Tuning an antibody Fv against a dihydrodipicolinate synthase family protein

Target, from Actinomycetes (possibly one domain of the protein): MTATSDPPPDTARFVAHLDARMRAGVLCFPLTPFTADGELDLGAFREYFAGQLEADPAAAFVACGTGEFFSLTLDEYSALLRTAVEVADGRVPVLAGVGYGWALARQFAERAVDAGADGGLLMPHYLVKA

Starting Fv: VH: EVQLQQSGAELVKPGASVKLSCTASGFNTIYSQSHWVKQRPEQGLEWIGRISLAIGLSKYDPKFQGKATITADTSSNTAYLQLSSLTSEDTAVYYCARGNTLRYWGQGTTLTVSS VL: DIVLTQSQKFMSTSVGDRVSVTCKASQNIIIFLAWYQQKPGQSPKALIYSASYRFSGVPDRFTGSGSGTDFTLTISNVQSEDLAEYFCQQTLELPYTFGGGTKLEIK

Predicted starting complex, target first:
């Protein structure tokens, strides 16, 4: 096994654990529900996402392609992620979509960290899956 | 059952440092956050900060920047709060809490800073 | 920082009554408010998250409601074991902040 010299020891262990889970299980890419007015529907998301997690997926990728990443404001993104982290409650890792150019990607990444996401998925021109 | 067990009461002198610990049992995931909360009768509950166990990144209330350092050892499922340059203002009960919503709470550790 | 105000510092009620504890936020926090119960000599216990969702094991006589800036914890059919201090907390942004608490006394 190659030594993990870049990240701190706890981060390297988390990455290895996540990688093992993702290789062995099903990935969840939840949809992001909106009301008829175009408002983010956190209540609907909560119930929907709780249902998705009953299948015990290996990880949940919130606010990615199917999660309407490019349609969310920073505030909507943050609220959606906080809700996902609350519903998952540490049982399933929650990964957040992160994209756009460097400056905006950093702002989304900061919001994902603050919301309690366990990691991020870079959203370039196409979705990268493990 | 999830339990958070905190280290015992501390009596320390002003100017010293102290390191409090909080070990979780019955909680087998590294995908959660560990928080520290200070309670004094006249000041109520004050959130000190948290560490994201997955990332190892700590965030603090600005009031505690430089005073508090939150770390964790995920292999032992233990979080730590180090308080430096202690004064009488640091006399309080300190709680650890686990989860994004502070779902699980430890029993509290009484810290007394006395000359 | 988001300030949470619990204007009722003390409340007194009787077993079987219905009581409401209020919490007002200094800015819109959507639904990101939690409620905690702290009985005398004990650590806080989580009751409600996201304004209205009970944690498992919390009796259904505890209900949370509200959004935006005005939030309420309602205790119906108050029991003697509900003697406690109740705190609200916002979880929208860091630093997380707590209300000043409301002490509920049971006659």
């Amino acid at each position: 096994m190659t030594a993990t010299s870049d990240p701190p020891p706890d981060t390297a262990r988390f990455v290895a654990h996540l990688d093992a889970r993702m290789r062995a299980g099903v990935l969840c890419f939840p949809l992001t529900p909106f009301t008829a007015d175009g408002e983010l529907d956190l209540g609907a998301f909560r119930e929907y996402f709780a249902g998705q997690l009953e299948a015990d997926p290996a990880a949940a990728f919130v606010a990615c392609g199917t999660g309407e990443f490019f349609s969310l404001t920073l505030d909507e993104y943050s609220a959606l992620l906080r809700t996902a982290v609350e519903v998952a409650d540490g049982r399933v890792p929650v990964l957040a979509g992160v994209g756009y150019g460097w400056a905006l990607a950093r702002q989304f990444a900061e919001r994902a960290v603050d919301a309690g996401a366990d990691g991020g998925l870079l959203m370039p021109h196409y979705l990268v899956k493990a | 059952e999830v339990q958070l067990q905190q280290s015992g009461a501390e009596l320390v002198k002003p100017g010293a440092s102290v390191k409090l610990s909080c070990t979780a049992s019955g909680f087998n995931t590294i995908y959660s956050q560990s928080h520290w909360v200070k309670q004094r009768p006249e000041q109520g509950l004050e959130w000190i900060g948290r560490i994201s166990l997955a990332i190892g990144l700590s965030k603090y209330d600005p009031k505690f920047q430089g005073k508090a350092t939150i770390t964790a050892d995920t292999s032992s499922n233990t979080a730590y709060l180090q308080l430096s340059s202690l004064t009488s203002e640091d006399t309080a009960v300190y709680y650890c809490a686990r989860g994004n919503t502070l779902r699980y709470w430890g029993q509290g550790t009484t810290l007394t800073v006395s000359s | 920082d988001i300030v949470l105000t619990q204007s009722q510092k003390f409340m007194s009620t009787s077993v079987g009554d219905r009581v409401s504890v209020t919490c007002k936020a200094s800015q819109n926090i959507i639904i990101f408010l939690a409620w905690y119960q702290q009985k005398p000599g004990q650590s806080p216990k989580a009751l409600i998250y996201s304004a209205s969702y009970r944690f498992s094991g919390v009796p259904d006589r505890f209900t949370g409601s509200g959004s935006g800036t005005d939030f309420t914890l309602t205790i119906s059919n108050v029991q003697s074991e509900d003697l406690a201090e109740y705190f609200c907390q916002q979880t929208l942004e860091l630093p997380y902040t707590f209300g000043g608490g409301t002490k509920l006394e049971i006659k």

The prefixes H: and L: mark the antibody's heavy and light chains, and unprefixed residues belong to the target. Numbering runs sequentially along each chain. All structures here were modeled, and every binding outcome is a prediction drawn from those models.

The site spanned several helices and neighboring loops. CDR-H1 and CDR-H2 lay against Phe14, His17, the Gly90 loop and the stretch from Val113 to Asp118. CDR-H3 reached Val85, Glu86 and Asp89, while the light chain covered Leu42, Arg46 and Arg82. Each trial was compared with the template, meaning the best design up to that point.

Trial 1, L:L92I, was predicted to make little difference, and the template stayed. L:Leu92 in CDR-L3 had hydrogen-bonded to Arg82 through its backbone, whereas isoleucine only grazed that residue. The bond apparently counted for little by itself.

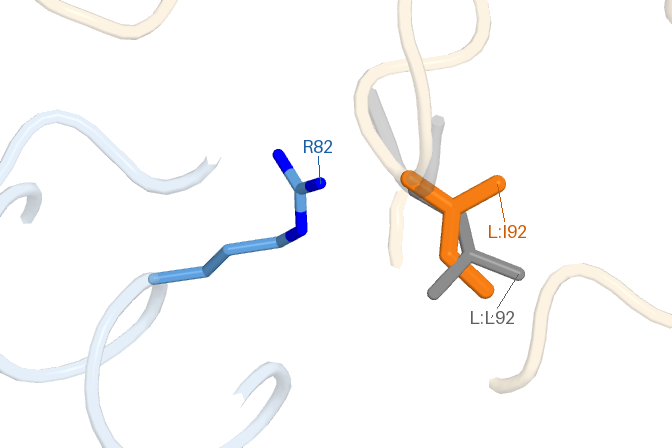
L:L92I beside Arg82, with the old side chain gray, the new one orange and target residues blue. Here and below, any dashes link polar atoms that lie close in one sampled model; the discussion ignores those that don't recur across predictions.

Trial 2 combined H:Y31H, H:Q33G and H:Y104I, which together were expected to hurt and were dropped. H:Tyr31 in CDR-H1 had packed against Phe14, His17, Arg21, Gly90, Pro93 and Asp118 and hydrogen-bonded to His17. The smaller histidine kept only Phe14, Gly90 and Pro93. Positions H:33 and H:104 had little or no contact either way, so the shrunken ring was the likeliest cause, though it was not tested alone.

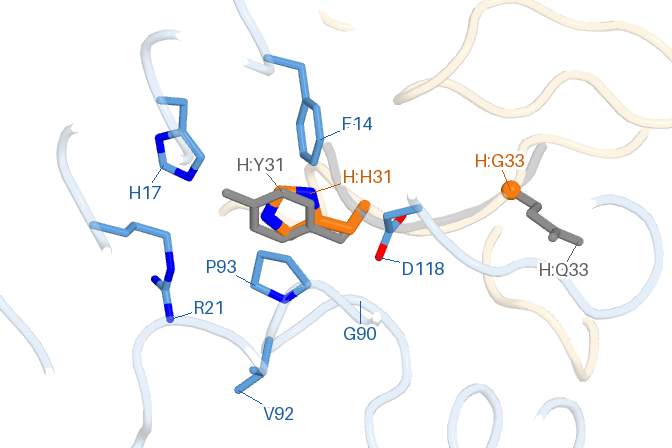
H:Y31H and H:Q33G, with Phe14, His17, Arg21, Gly90 and Pro93.

In trial 3, H:N100T, L:L92V and L:Y96R were computed to be about neutral and were not kept. H:Thr100 added Glu86 to the asparagine's packing on Val85, and L:Val92 retained the backbone bond to Arg82. L:Arg96, however, replaced a hydrogen bond to Arg82 with a nearby positive charge. Extra packing, including some by H:Tyr31, may have offset that repulsion.

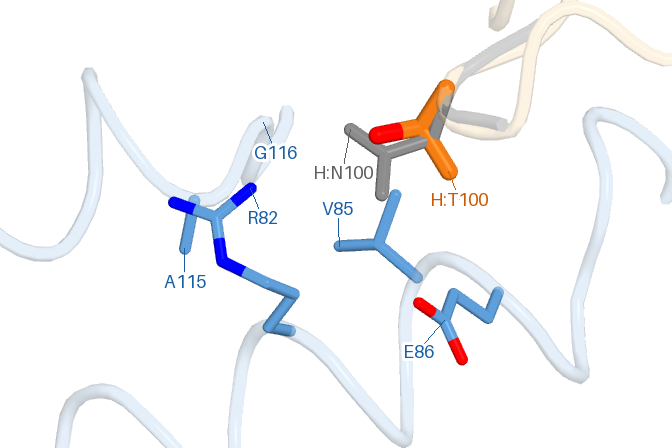
H:N100T near Val85 and Glu86.

Trial 4, H:R103Y, was predicted to stabilize the complex and became the template. The CDR-H3 arginine had formed a salt bridge with Asp89, yet the tyrosine made no lasting contact. Elsewhere, H:Asn100 gained a hydrogen bond to the Val85 backbone and H:Leu57 packed on Val113, while H:Arg50 approached the like charge of Arg82 and L:Leu92 lost its bond. These mixed changes did not clearly explain the gain, but the salt bridge was evidently dispensable.

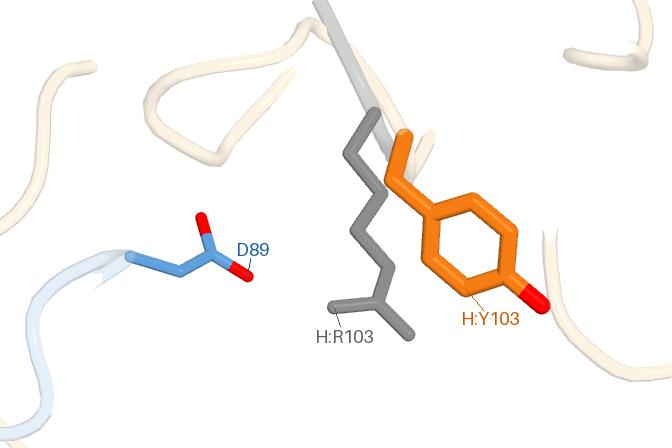
H:R103Y near Asp89.

Trial 5 brought H:T29G, H:S52K and L:L92N, a set computed to be favorable and carried forward. H:Ser52 in CDR-H2 had made no stable contact, but lysine reached far enough to form a salt bridge with Asp118 and a hydrogen bond to the Gly116 backbone. H:Gly29 gave up the threonine's bond to the Gly90 backbone, and L:Asn92 restored the backbone bond to Arg82. The pose also shifted, taking H:Arg50 away from Arg82 and from the Asp114 backbone. The lysine was a plausible contributor, but no swap was isolated.

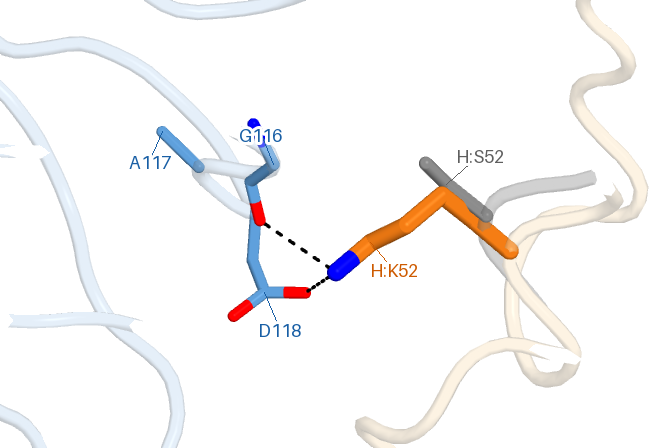
H:S52K with Gly116, Ala117 and Asp118.

For trial 6, L:Y53R, the prediction was essentially unchanged, as was the template. Like the CDR-L2 tyrosine, the arginine packed on Arg46. It also brought like charges together, perhaps cheaply because solvent could screen them.

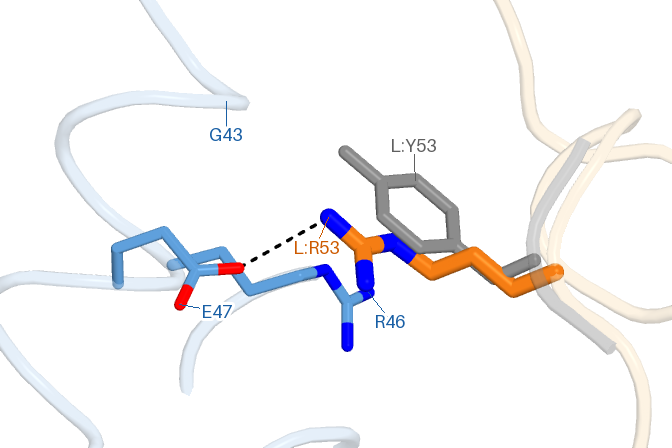
L:Y53R beside Gly43, Arg46 and Glu47.

Trial 7, H:Q33R, was predicted to destabilize the complex severely and was discarded. H:Gln33 had only brushed Val85 and Gly116, and with arginine the antibody could no longer be placed reliably. There may have been no room for a longer, charged side chain, though the uncertain model could not show this.

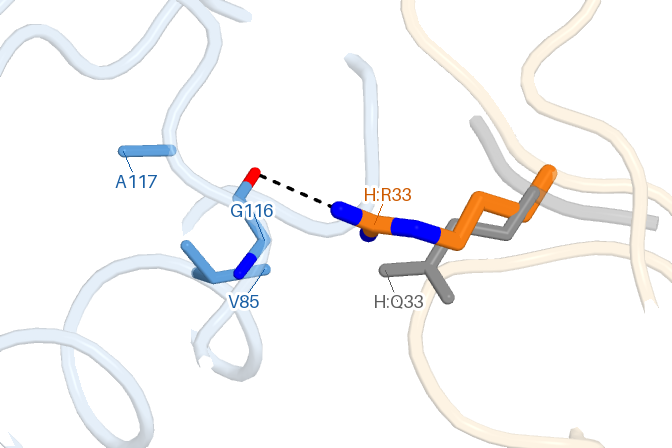
H:Q33R with Val85, Gly116 and Ala117.

Trial 8, L:S50D, was expected neither to help nor to hurt, so the serine stayed. It had hydrogen-bonded to both Arg46 and Glu86. Aspartate made a salt bridge with the former but sat close to the negative charge of the latter, and H:Thr101 lost its packing on Glu86. Attraction and repulsion probably canceled.

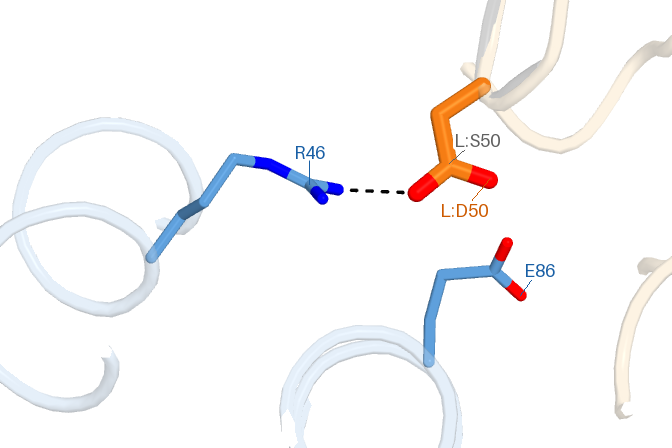
L:S50D with Arg46 and Glu86.

In trial 9, H:A54M was expected to help and entered the template. The CDR-H2 alanine had packed on Phe14 alone. Methionine extended to His17 as well, and neighboring H:Ile55 gained packing on Asp118. A long, flexible, nonpolar side chain seemed well suited to covering these two rings.

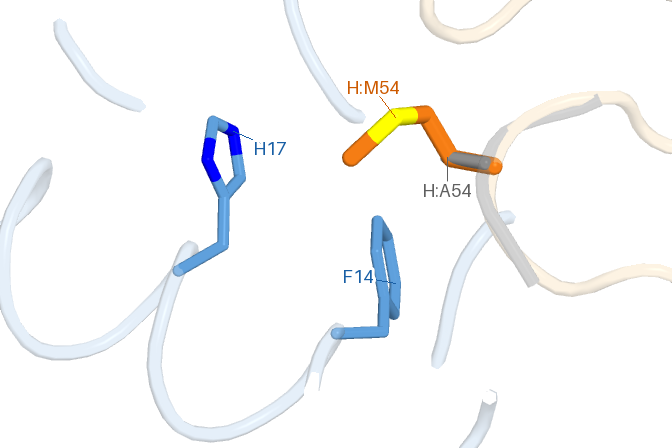
H:A54M against Phe14 and His17.

The swaps of trial 10, H:L57K, L:Y53F and L:L94F, were computed to be unfavorable and were left behind. L:Phe53 added Leu42 to the tyrosine's packing on Arg46, but L:Phe94 lost the leucine's close fit against Asp114. Position H:57 merely traded a glancing contact with Val113 for one with Thr11. CDR-H3 gained hydrogen bonds, while CDR-H2 lost contacts with Val113, Gly116 and Asp118. Loosening along that stretch may have outweighed the gains.

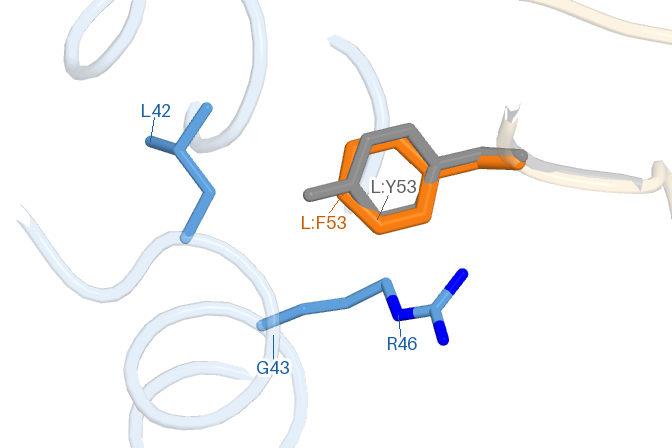
L:Y53F with Leu42, Gly43 and Arg46, the old binder laid onto the new pose.

Trial 11, H:G99S, left predicted stability about where it was and was not adopted. The CDR-H3 glycine had scarcely met Asp89, whereas both the serine and the H:Asn100 backbone hydrogen-bonded to it. H:Lys52 meanwhile lost packing on Gly116. New bonds to a carboxylate may do little more than replace those it makes with water.

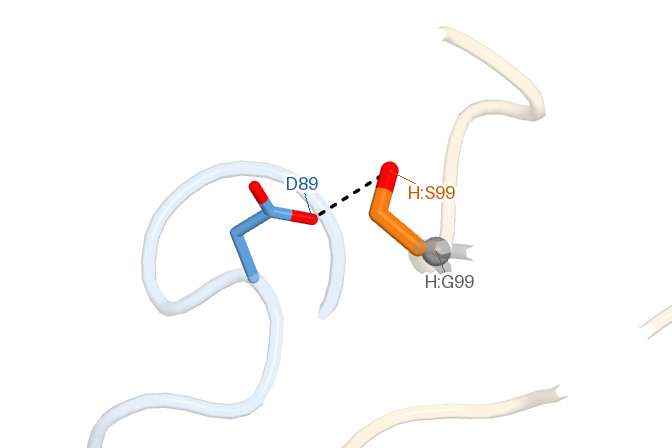
H:G99S beside Asp89.

Trial 12 joined H:K52W, H:G56N and L:Y49T, which were expected to hurt badly and were rejected. Tryptophan kept none of the lysine's contacts with Gly116 and Asp118, and H:Asn56 lost the glycine's faint touch on Asp10. Framework L:Thr49 gained a hydrogen bond to Glu86, which the tyrosine had only skimmed, but H:Tyr31, H:Arg50 and H:Ile55 all lost contacts. Removing the lysine was the leading suspect, although the other swaps could have shared the cost.

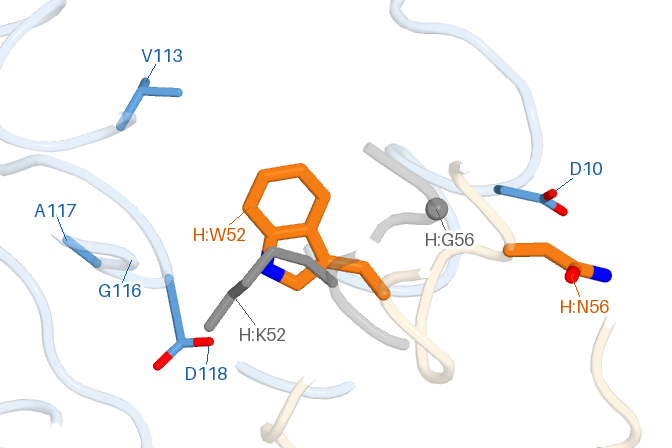
H:K52W and H:G56N, with Asp10, Gly116 and Asp118.

Together, H:G29N, H:I30K and H:I55W in trial 13 were predicted to stabilize the complex, giving a new template. H:Asn29 hydrogen-bonded to the Asp89 backbone and packed on Gly90, where glycine had hardly engaged. H:Lys30 kept the isoleucine's main-chain bond with Gly90. H:Trp55 retained packing on Phe14 and Asp118 and added a hydrogen bond to Thr11, something isoleucine's side chain cannot offer. The target's N-terminal loop also joined in, with H:Leu57 on Pro9 and both H:Ser58 and H:Tyr60 bonded to Asp6. This wider footprint probably mattered, but the credit could not be divided.

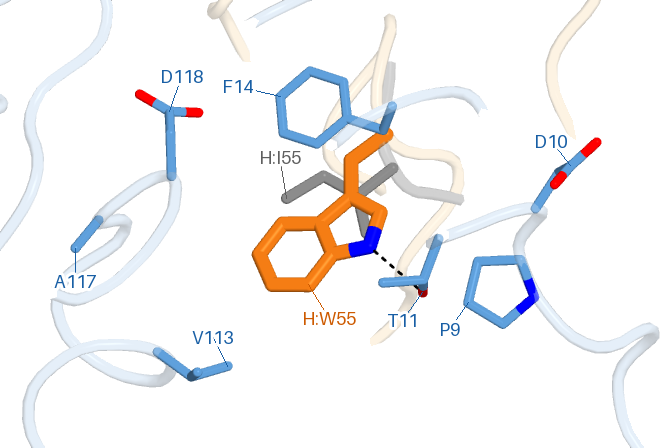
H:I55W with Pro9, Thr11, Phe14 and Asp118.

Trial 14, comprising H:R50T, H:W55M and H:L57M, was computed to be unfavorable, and the template stood. The short threonine lost the arginine's bond to the Val113 backbone. H:Met55 still packed on Phe14 and Asp118 but lacked the bond to Thr11, and H:Met57 lay on Val113 instead of Pro9. The Asp6 contacts vanished too, suggesting that nonpolar packing could not replace this polar network.

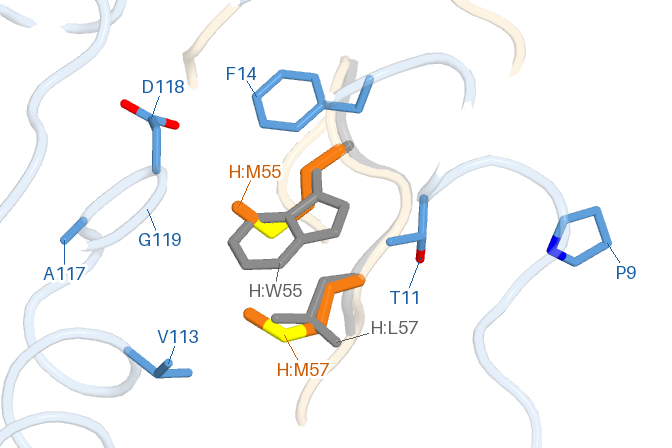
H:W55M and H:L57M, with Pro9, Thr11, Phe14, Val113 and Asp118.

In trial 15, H:N29K, H:Y31Q and L:Y53F were predicted to destabilize the complex greatly and were not retained. No trustworthy pose emerged, so the new contacts were unknown. The swaps removed the asparagine at Asp89 and Gly90 and the tyrosine ring lodged among Phe14, His17, Arg21 and the Gly90 loop. Since L:Y53F had been compatible with a pose in trial 10, the CDR-H1 changes were the likelier cause.

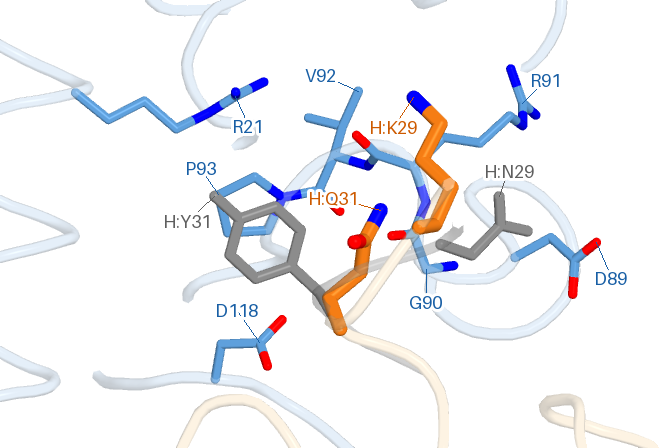
H:Y31Q and H:N29K with Arg21, Asp89, Gly90 and Pro93, the variant laid onto the earlier design's pose.

The best design was therefore that of trial 13, carrying H:T29N, H:I30K, H:S52K, H:A54M, H:I55W, H:R103Y and L:L92N relative to the start. Its complex was confidently modeled and predicted to be far more stable than the original.

Final Fv: VH: EVQLQQSGAELVKPGASVKLSCTASGFNNKYSQSHWVKQRPEQGLEWIGRIKLMWGLSKYDPKFQGKATITADTSSNTAYLQLSSLTSEDTAVYYCARGNTLYYWGQGTTLTVSS VL: DIVLTQSQKFMSTSVGDRVSVTCKASQNIIIFLAWYQQKPGQSPKALIYSASYRFSGVPDRFTGSGSGTDFTLTISNVQSEDLAEYFCQQTNELPYTFGGGTKLEIK

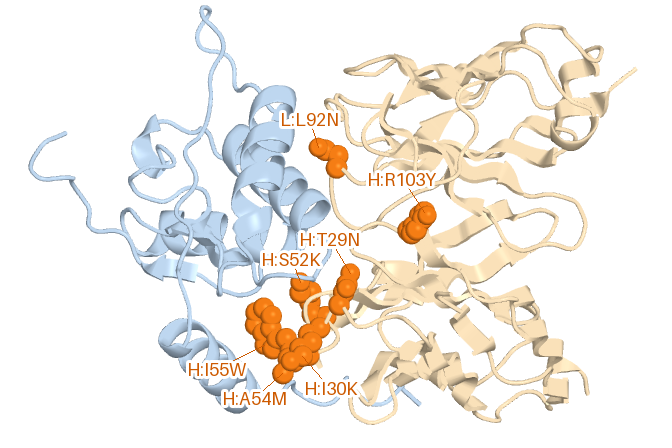
The whole final complex, with the target pale blue, the binder pale orange and side chains that differ from the start as orange spheres.

Against this target, the predictions favored large side chains around Phe14 and His17: tyrosine at H:31, methionine at H:54 and tryptophan at H:55, which also bonded to Thr11. They favored long, positive residues at H:50, H:52 and H:59 along the acidic stretch from Val113 to Asp118, and asparagine at H:29 against the Asp89 backbone. Of these choices, only the methionine was tested alone. On the light chain, L:Phe32 covered Leu42, Ala79 and Arg82, and CDR-L3 hydrogen-bonded to Arg82. Neutral, polar L:Ser50 sufficed between Arg46 and Glu86, and adding charge there or at L:53 brought no predicted benefit. The models argued against arginine at H:33 and, less directly, against shrinking H:Tyr31, replacing H:Lys52 with a bulky ring, or stripping hydrogen-bond donors from CDR-H2.